# Swaps in an antibody Fv against a bacterial WGR domain-containing protein

The surface this antibody Fv covers on its target, a bacterial WGR domain-containing protein, runs from a loop into a strand and across a helix, mixing nonpolar side chains with arginines. All structures and binding outcomes here are computed predictions; nothing is measured in an assay.

Target: MREIVVAAASDGRETRYLLEVVQEADHWVSTLGRFSETGELESGRVAPRFYGTTVEQARRRMISVLENQYEEVRVEG

Starting binder: VH: QITLKESGPTLVKPTQTLTLTCTVSGFSLTDYGVNWIRQPPGKALEWLGVIYINGFKLYNAAFMSRLTITKDNSKNQVVLTMNNMDPVDTATYYCAREEDDRRTMIFDYWGQGTLVTVSS VL: DIQMTQSPSSLSASVGDRVTITCKASQDIDSMLAWYQQKPGKAPKLLIYDASTRATGVPDRFSGSGYGTDFTFTISSLQPEDIATYFCQQYFGFPVTFGQGTKLEIK

Modelled complex:
Amino acid sequence: MREIVVAAASDGRETRYLLEVVQEADHWVSTLGRFSETGELESGRVAPRFYGTTVEQARRRMISVLENQYEEVRVEG
Amino acid sequence: QITLKESGPTLVKPTQTLTLTCTVSGFSLTDYGVNWIRQPPGKALEWLGVIYINGFKLYNAAFMSRLTITKDNSKNQVVLTMNNMDPVDTATYYCAREEDDRRTMIFDYWGQGTLVTVSS
Amino acid sequence: DIQMTQSPSSLSASVGDRVTITCKASQDIDSMLAWYQQKPGKAPKLLIYDASTRATGVPDRFSGSGYGTDFTFTISSLQPEDIATYFCQQYFGFPVTFGQGTKLEIK
């Protein structure tokens, strides 16, 4: 599963992230990447990995990181 | 041999800014994130934040308004800056390497910690 | 935040004793729990992750078990070098949180 997530700071500045959830053995793992201002995916992880027994559980844990740090979080497209 | 060592002042007055430096050896800051964690006397450890290999930072919401983490890869240094210190911020401050396998947010190597006392 | 409650706060035991420390999460954390050892004046050391998996080089006398909310750390036969504070950490939710620690002393 891959989603583009847009996070808005309180000043309205937006940052675009790539949220991926992949299967590892019996569970799912979410990861987060960041897009540069020119639209290129930056190397390296920008948040911890989160495990879940379902795709949605792993996804929701990662979304909670962004919701903790930003005023607004939405899925693009 | 992997080591992390915290250094900086041991006494800070209220309202002052704390600056602590974590010096690492045996691994590269281009390969691992480094976290800051503190322990107030008699209380549980509290995770403060992390700086990742590409310079991205993530902070605990409880501290993010006054917390800054920076690094210099060539000097093997990660720097914690915490503004507006208060007596409740008295704690032993640790830096720790995040295990960069599938077990993220586990800290495989820690510094010995430095006690910072905030008092008049 | 997920609260981690550790017990006991301290304990004394003799060499050769079986030592048990518990950690309870305020919500289900699956098996995403780690145990650390910090000897006096030394850096913390990772012992157990995923509730029950020993980190590389950790002696067999250290073990962990549990799932959900209730977790146990055991030293099967206490050795003199095991004097330390032991603490648990959850990494299921954000932010990660720690138990308050258990100070272990040898009689």

H: and L: mark the binder's heavy and light chains, each numbered sequentially, and unprefixed residues are the target's. Each mutant is built on the template, the best design so far.

## H:R102L and L:F92Y

Is binding preserved with H:R102L and L:F92Y?

Result: Yes, essentially preserved in the prediction, so the template stays. In CDR-H3, H:L102 loses the arginine's backbone hydrogen bond to Y51. In CDR-L3, L:Y92 still lies against Q57 and R61 and adds hydrogen bonds to both. Loss and gain may cancel.

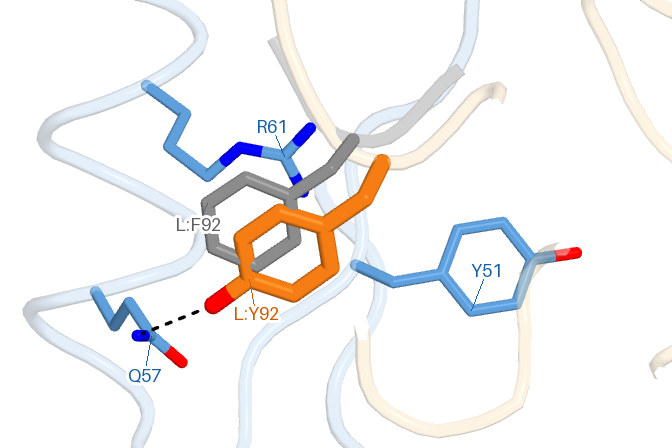
L:F92Y near Y51, Q57 and R61, with the old side chain gray, the new one orange and target residues blue. The close-ups each come from a single predicted structure, whose polar contacts are dashed; a bond that most other predictions lack is treated as absent in the text.

## H:F56E and H:R102Q

What do H:F56E and H:R102Q do to affinity?

Result: Nothing meaningful; predicted affinity holds steady, and neither swap is kept. The binder shifts, and H:E56 in CDR-H2 trades ring contact with Y17 for a salt bridge to R34, perhaps an even exchange. H:Q102 only grazes Y51, losing the hydrogen bond.

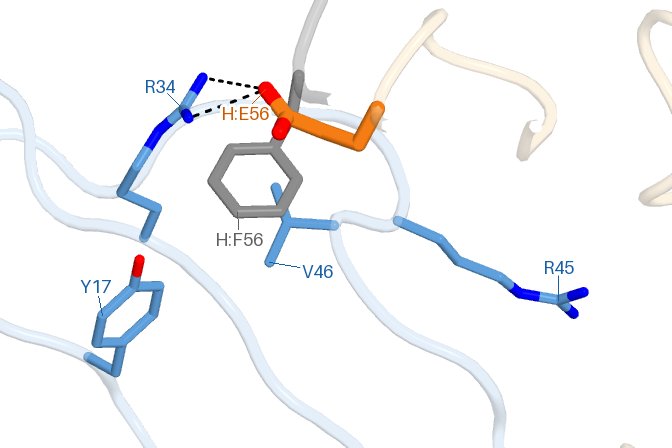
H:F56E with Y17, R34, R45 and V46.

## L:M32L and L:F92L

Could you explain how L:M32L and L:F92L affect recognition?

Result: Predicted recognition improves, and this mutant becomes the template. In CDR-L1, L:L32 leaves Y51 for Q57 and R61, while L:L92 moves from those two to R60. The repositioned binder gains backbone hydrogen bonds from H:A61 to N68 and H:T104 to R61. Together, the compact leucines may let it settle better against the helix.

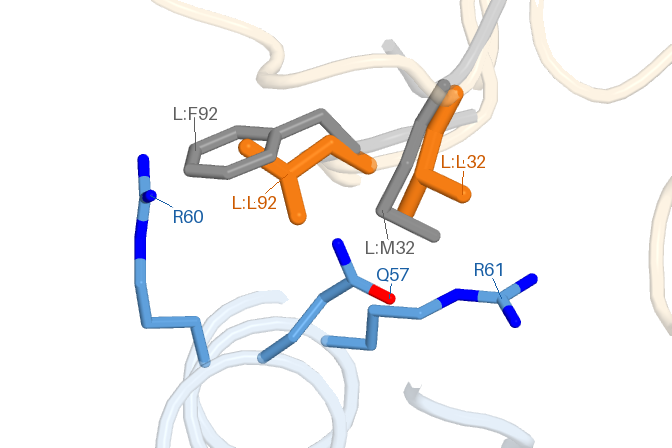
L:M32L and L:F92L with Q57, R60 and R61, the old binder overlaid on the new pose.

## H:Y52W, H:N54E and H:T104Q

After H:Y52W, H:N54E and H:T104Q, does the Fv bind more or less avidly?

Result: More avidly, as modelled, and all three join the template. The broader H:W52 ring covers F50 as well as P48. H:E54 turns a glancing contact with R45 into a salt bridge. The longer H:Q104 gives up P48 but hydrogen-bonds to the backbone of Y51 as well as R49. Any of the three could contribute.

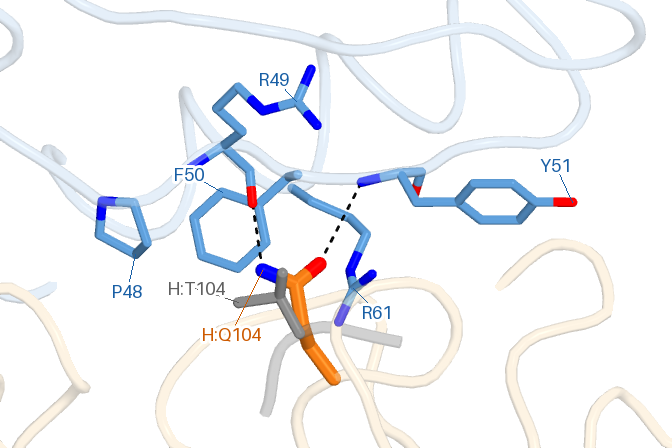
H:T104Q with P48, R49, F50, Y51 and R61.

## H:F56R and L:G93F

Does binding survive H:F56R and L:G93F?

Result: Predicted binding falls sharply, and the swaps are dropped. In the template, H:F56 lies along the loop from R45 to P48, and L:G93 brushes S64. The mutant cannot be placed reliably, so repulsion from R45 or crowding by the new ring is only a guess.

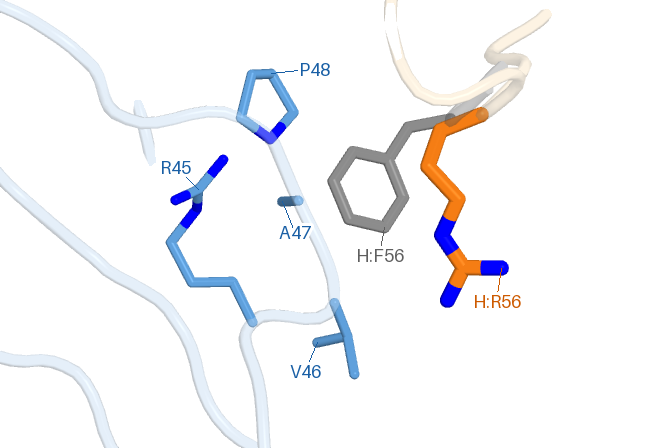
H:F56R overlaid on the earlier pose, with R45, V46, A47 and P48.

## H:E54N and L:F94L

How do H:E54N and L:F94L change affinity?

Result: They lower predicted affinity, so the template stands. H:N54 loses the R45 salt bridge and the contact with P48. L:L94 retains S64, V65 and N68 but falls short of F50, which the phenylalanine reaches. The missing charge, the missing ring or both could be responsible.

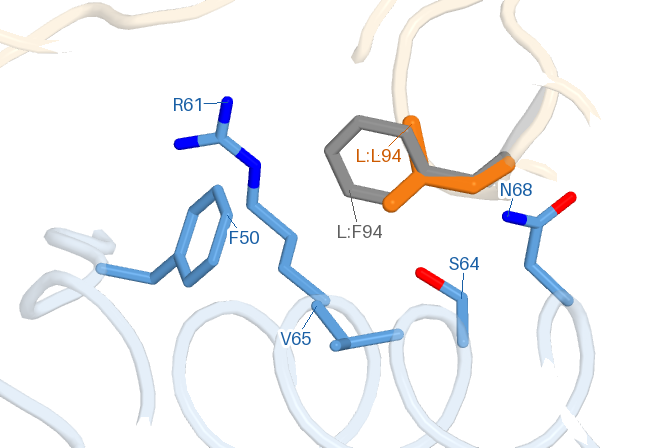
L:F94L with F50, R61, S64, V65 and N68.

## H:F56M and L:L32S

What happens to recognition with H:F56M and L:L32S?

Result: Computed recognition looks much the same, and the template is unchanged. Small L:S32 lets go of Q57 and R61, while H:M56 leaves the loop for V65. As the binder moves, H:W52 meets V65 and H:E54 meets V46, which may compensate.

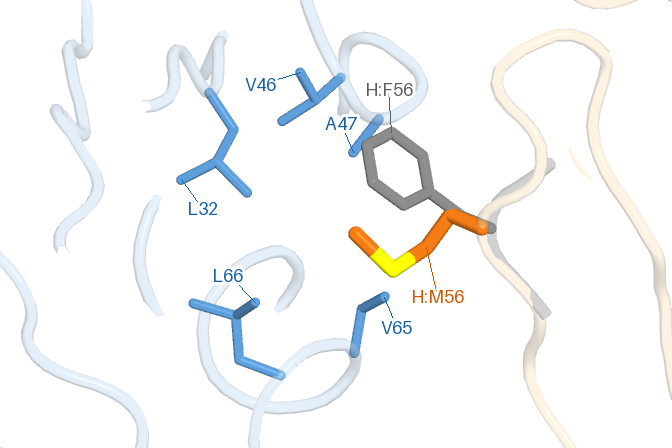
H:F56M with the target's L32, V46, A47, V65 and L66, the old binder overlaid on the new pose.

## H:L58D and L:L32I

Is binding tighter or looser after H:L58D and L:L32I?

Result: Looser, by prediction, and neither is kept. H:D58 gains a hydrogen bond to N68 but loses V65, a nonpolar neighbor that probably suits leucine better. L:I32 keeps Q57 without R61, and the salt bridge from L:D28 to R60 disappears.

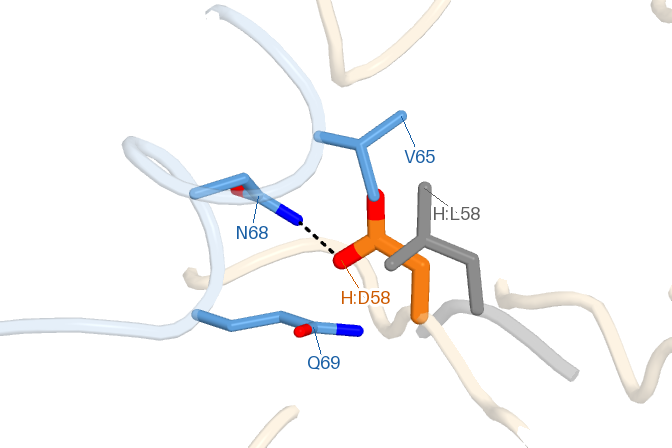
H:L58D with V65, N68 and Q69.

## L:D28N, L:S31N and L:Y91L

Is binding maintained with L:D28N, L:S31N and L:Y91L?

Result: Yes, predicted binding is about level, and the template stays. Neutral L:N28 loses the salt bridge to R60 but keeps its backbone hydrogen bond. L:N31 gives up only a faint touch on Q57. L:L91 retains the backbone bond to R61, which apparently needs no ring.

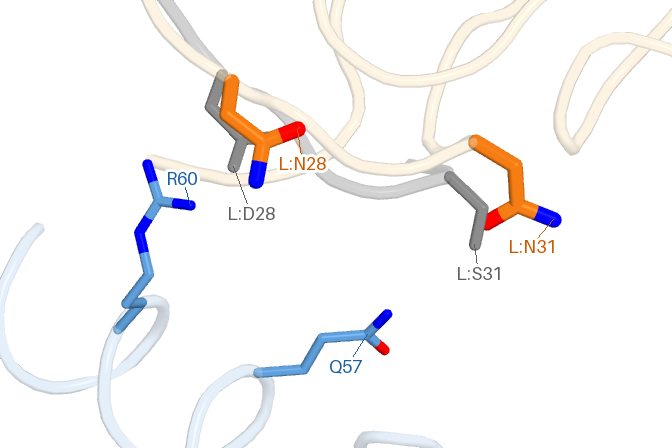
L:D28N and L:S31N with Q57 and R60.

## H:Q104N, L:G93D and L:F94I

Where do H:Q104N, L:G93D and L:F94I leave affinity?

Result: Far lower in the prediction, so all are discarded. The shorter H:N104 keeps its bond to R49 but loses F50, Y51 and R61. L:I94 holds F50 alone, releasing the helix. L:D93 gains a salt bridge to R61 in the shifted pose, seemingly too little to offset these losses.

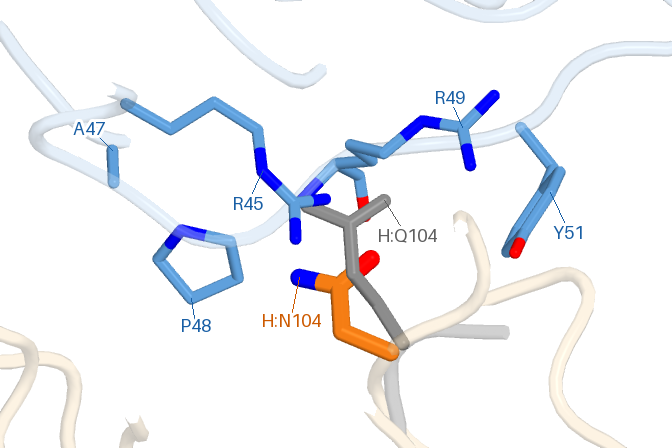
H:Q104N with R45, A47, P48, R49 and Y51, the old binder overlaid on the new pose.

## H:R102I and L:P95N

Can you tell me how well the target is recognized with H:R102I and L:P95N?

Result: Predicted recognition suffers badly, and the template stands. H:R102 hydrogen-bonds to H27 and rests on Y51, whereas nonpolar H:I102 merely skims R49. L:P95 only brushes N68 and L:N95 makes no lasting contact, but removing a rigid proline might also loosen CDR-L3.

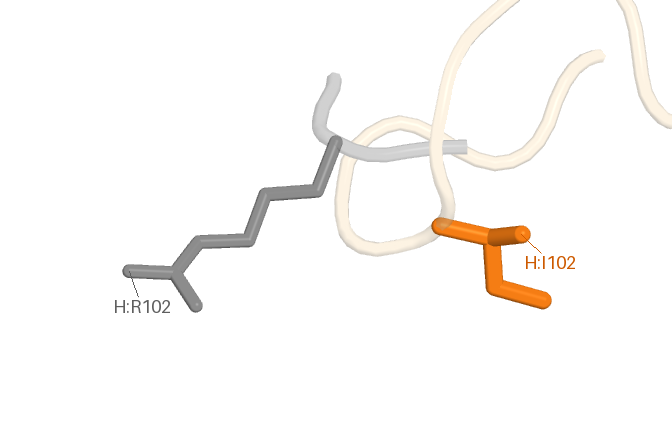
H:R102I, the old binder overlaid on the new pose, with no target residue close enough to draw.

## L:L32R, L:Y91K and L:L92D

With L:L32R, L:Y91K and L:L92D, is the target held more or less firmly?

Result: Much less firmly, as computed, and none is kept. L:R32 bonds to Q57 but brings positive charge beside R61, and L:K91 loses the backbone bond to that arginine. L:D92 trades R60 for a salt bridge to R61. The binder shifts, pulling H:F56 off R45 and P48. Repulsion and lost packing plausibly outweigh the new bonds.

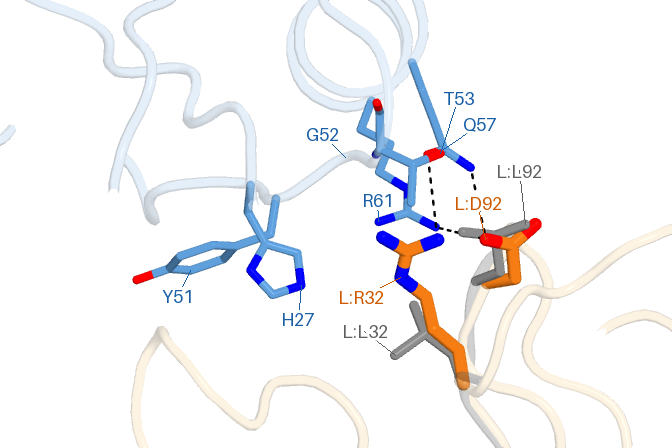
L:L32R and L:L92D with H27, Y51, Q57 and R61, the old binder overlaid on the new pose.

## H:E99L and L:G93R

Is binding preserved with H:E99L and L:G93R?

Result: Preserved and improved, by prediction, making this the template. Where glycine hardly reaches S64, L:R93 forms a salt bridge with E67 and lies against R60 despite their like charges. L:D28 loses its bonds to R60. The new bridge may explain the gain, although H:E99L, with no stable target contact before or after, could act indirectly.

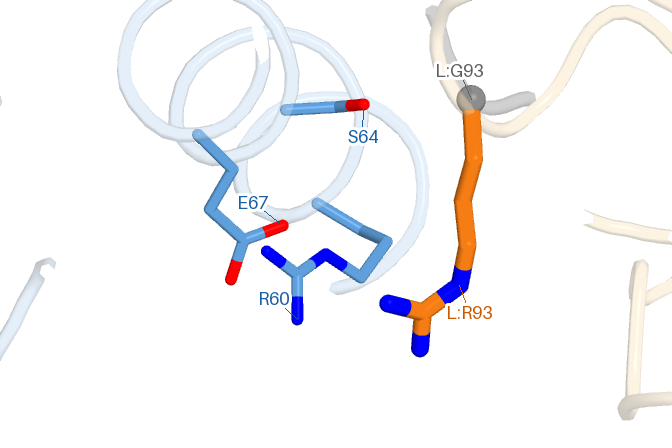
L:G93R with R60, S64 and E67.

## H:I53Q and H:R103H

What effect do H:I53Q and H:R103H have on affinity?

Result: Expected affinity holds steady, and neither is adopted. Neither position engages the target consistently, before or after, which probably explains the tolerance.

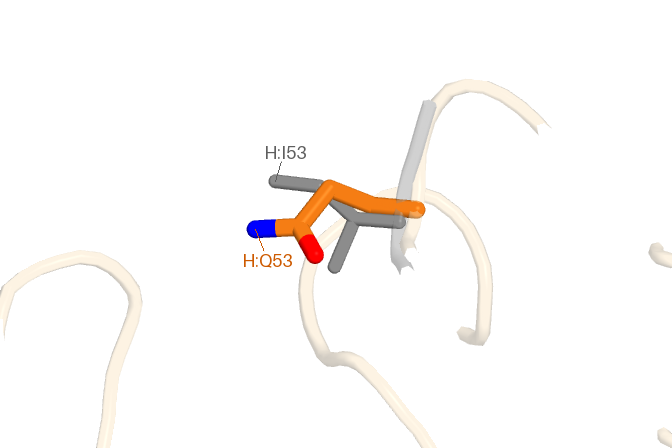
H:I53Q, with no target residue near enough to draw.

## H:D101E and H:R103H

How does recognition fare with H:D101E and H:R103H?

Result: Modelled recognition is essentially the same, and the template stays. H:E101 keeps the aspartate's charge and its marginal contact with Y51, while H:H103, like the arginine, finds no regular partner.

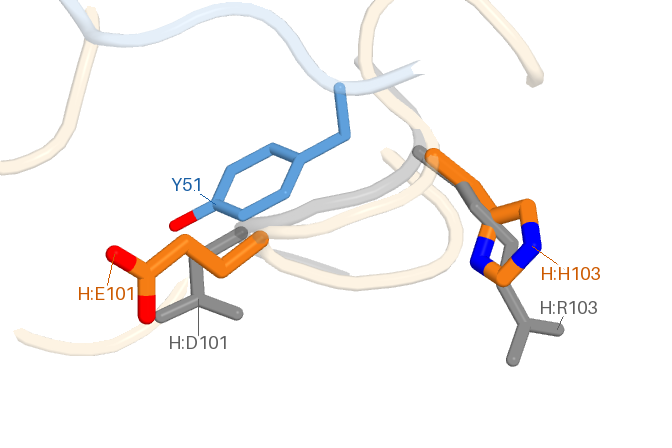
H:D101E and H:R103H with Y51.

## What does this target want from a binder?

The best design carries H:Y52W, H:N54E, H:E99L, H:T104Q, L:M32L, L:F92L and L:G93R. It is predicted to bind far better than the start, with a confidently modelled interface.

Final binder: VH: QITLKESGPTLVKPTQTLTLTCTVSGFSLTDYGVNWIRQPPGKALEWLGVIWIEGFKLYNAAFMSRLTITKDNSKNQVVLTMNNMDPVDTATYYCARELDDRRQMIFDYWGQGTLVTVSS VL: DIQMTQSPSSLSASVGDRVTITCKASQDIDSLLAWYQQKPGKAPKLLIYDASTRATGVPDRFSGSGYGTDFTFTISSLQPEDIATYFCQQYLRFPVTFGQGTKLEIK

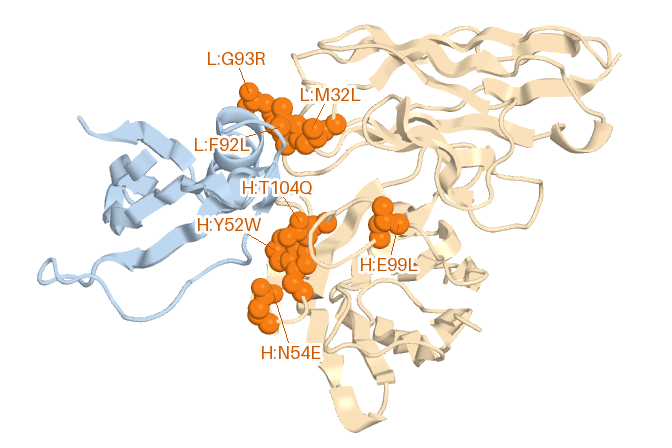
The final complex, target pale blue and binder pale orange, with side chains that differ from the start as orange spheres.

Along the loop and strand, the predictions favor a broad ring at H:W52 over P48 and F50, an acid at H:E54 facing R45, and a long amide at H:Q104 bonding to the R49 backbone. H:F56 covers the loop and H:R102 reaches H27 and Y51, though both are replaceable in some settings.

Along the helix, they favor leucines at H:L58, L:L32 and L:L92, a long positive side chain at L:R93 for E67, and an aromatic L:F94 spanning F50 and V65.

They disfavor shortening H:Q104, shrinking L:F94, neutralizing H:E54, making H:L58 acidic and crowding R61 with positive charge, as well as the pairs H:F56R with L:G93F and H:R102I with L:P95N. Every mutant combines swaps, so these preferences are inferences. A new salt bridge does not ensure better predicted binding, especially when packing and backbone bonds are lost with it.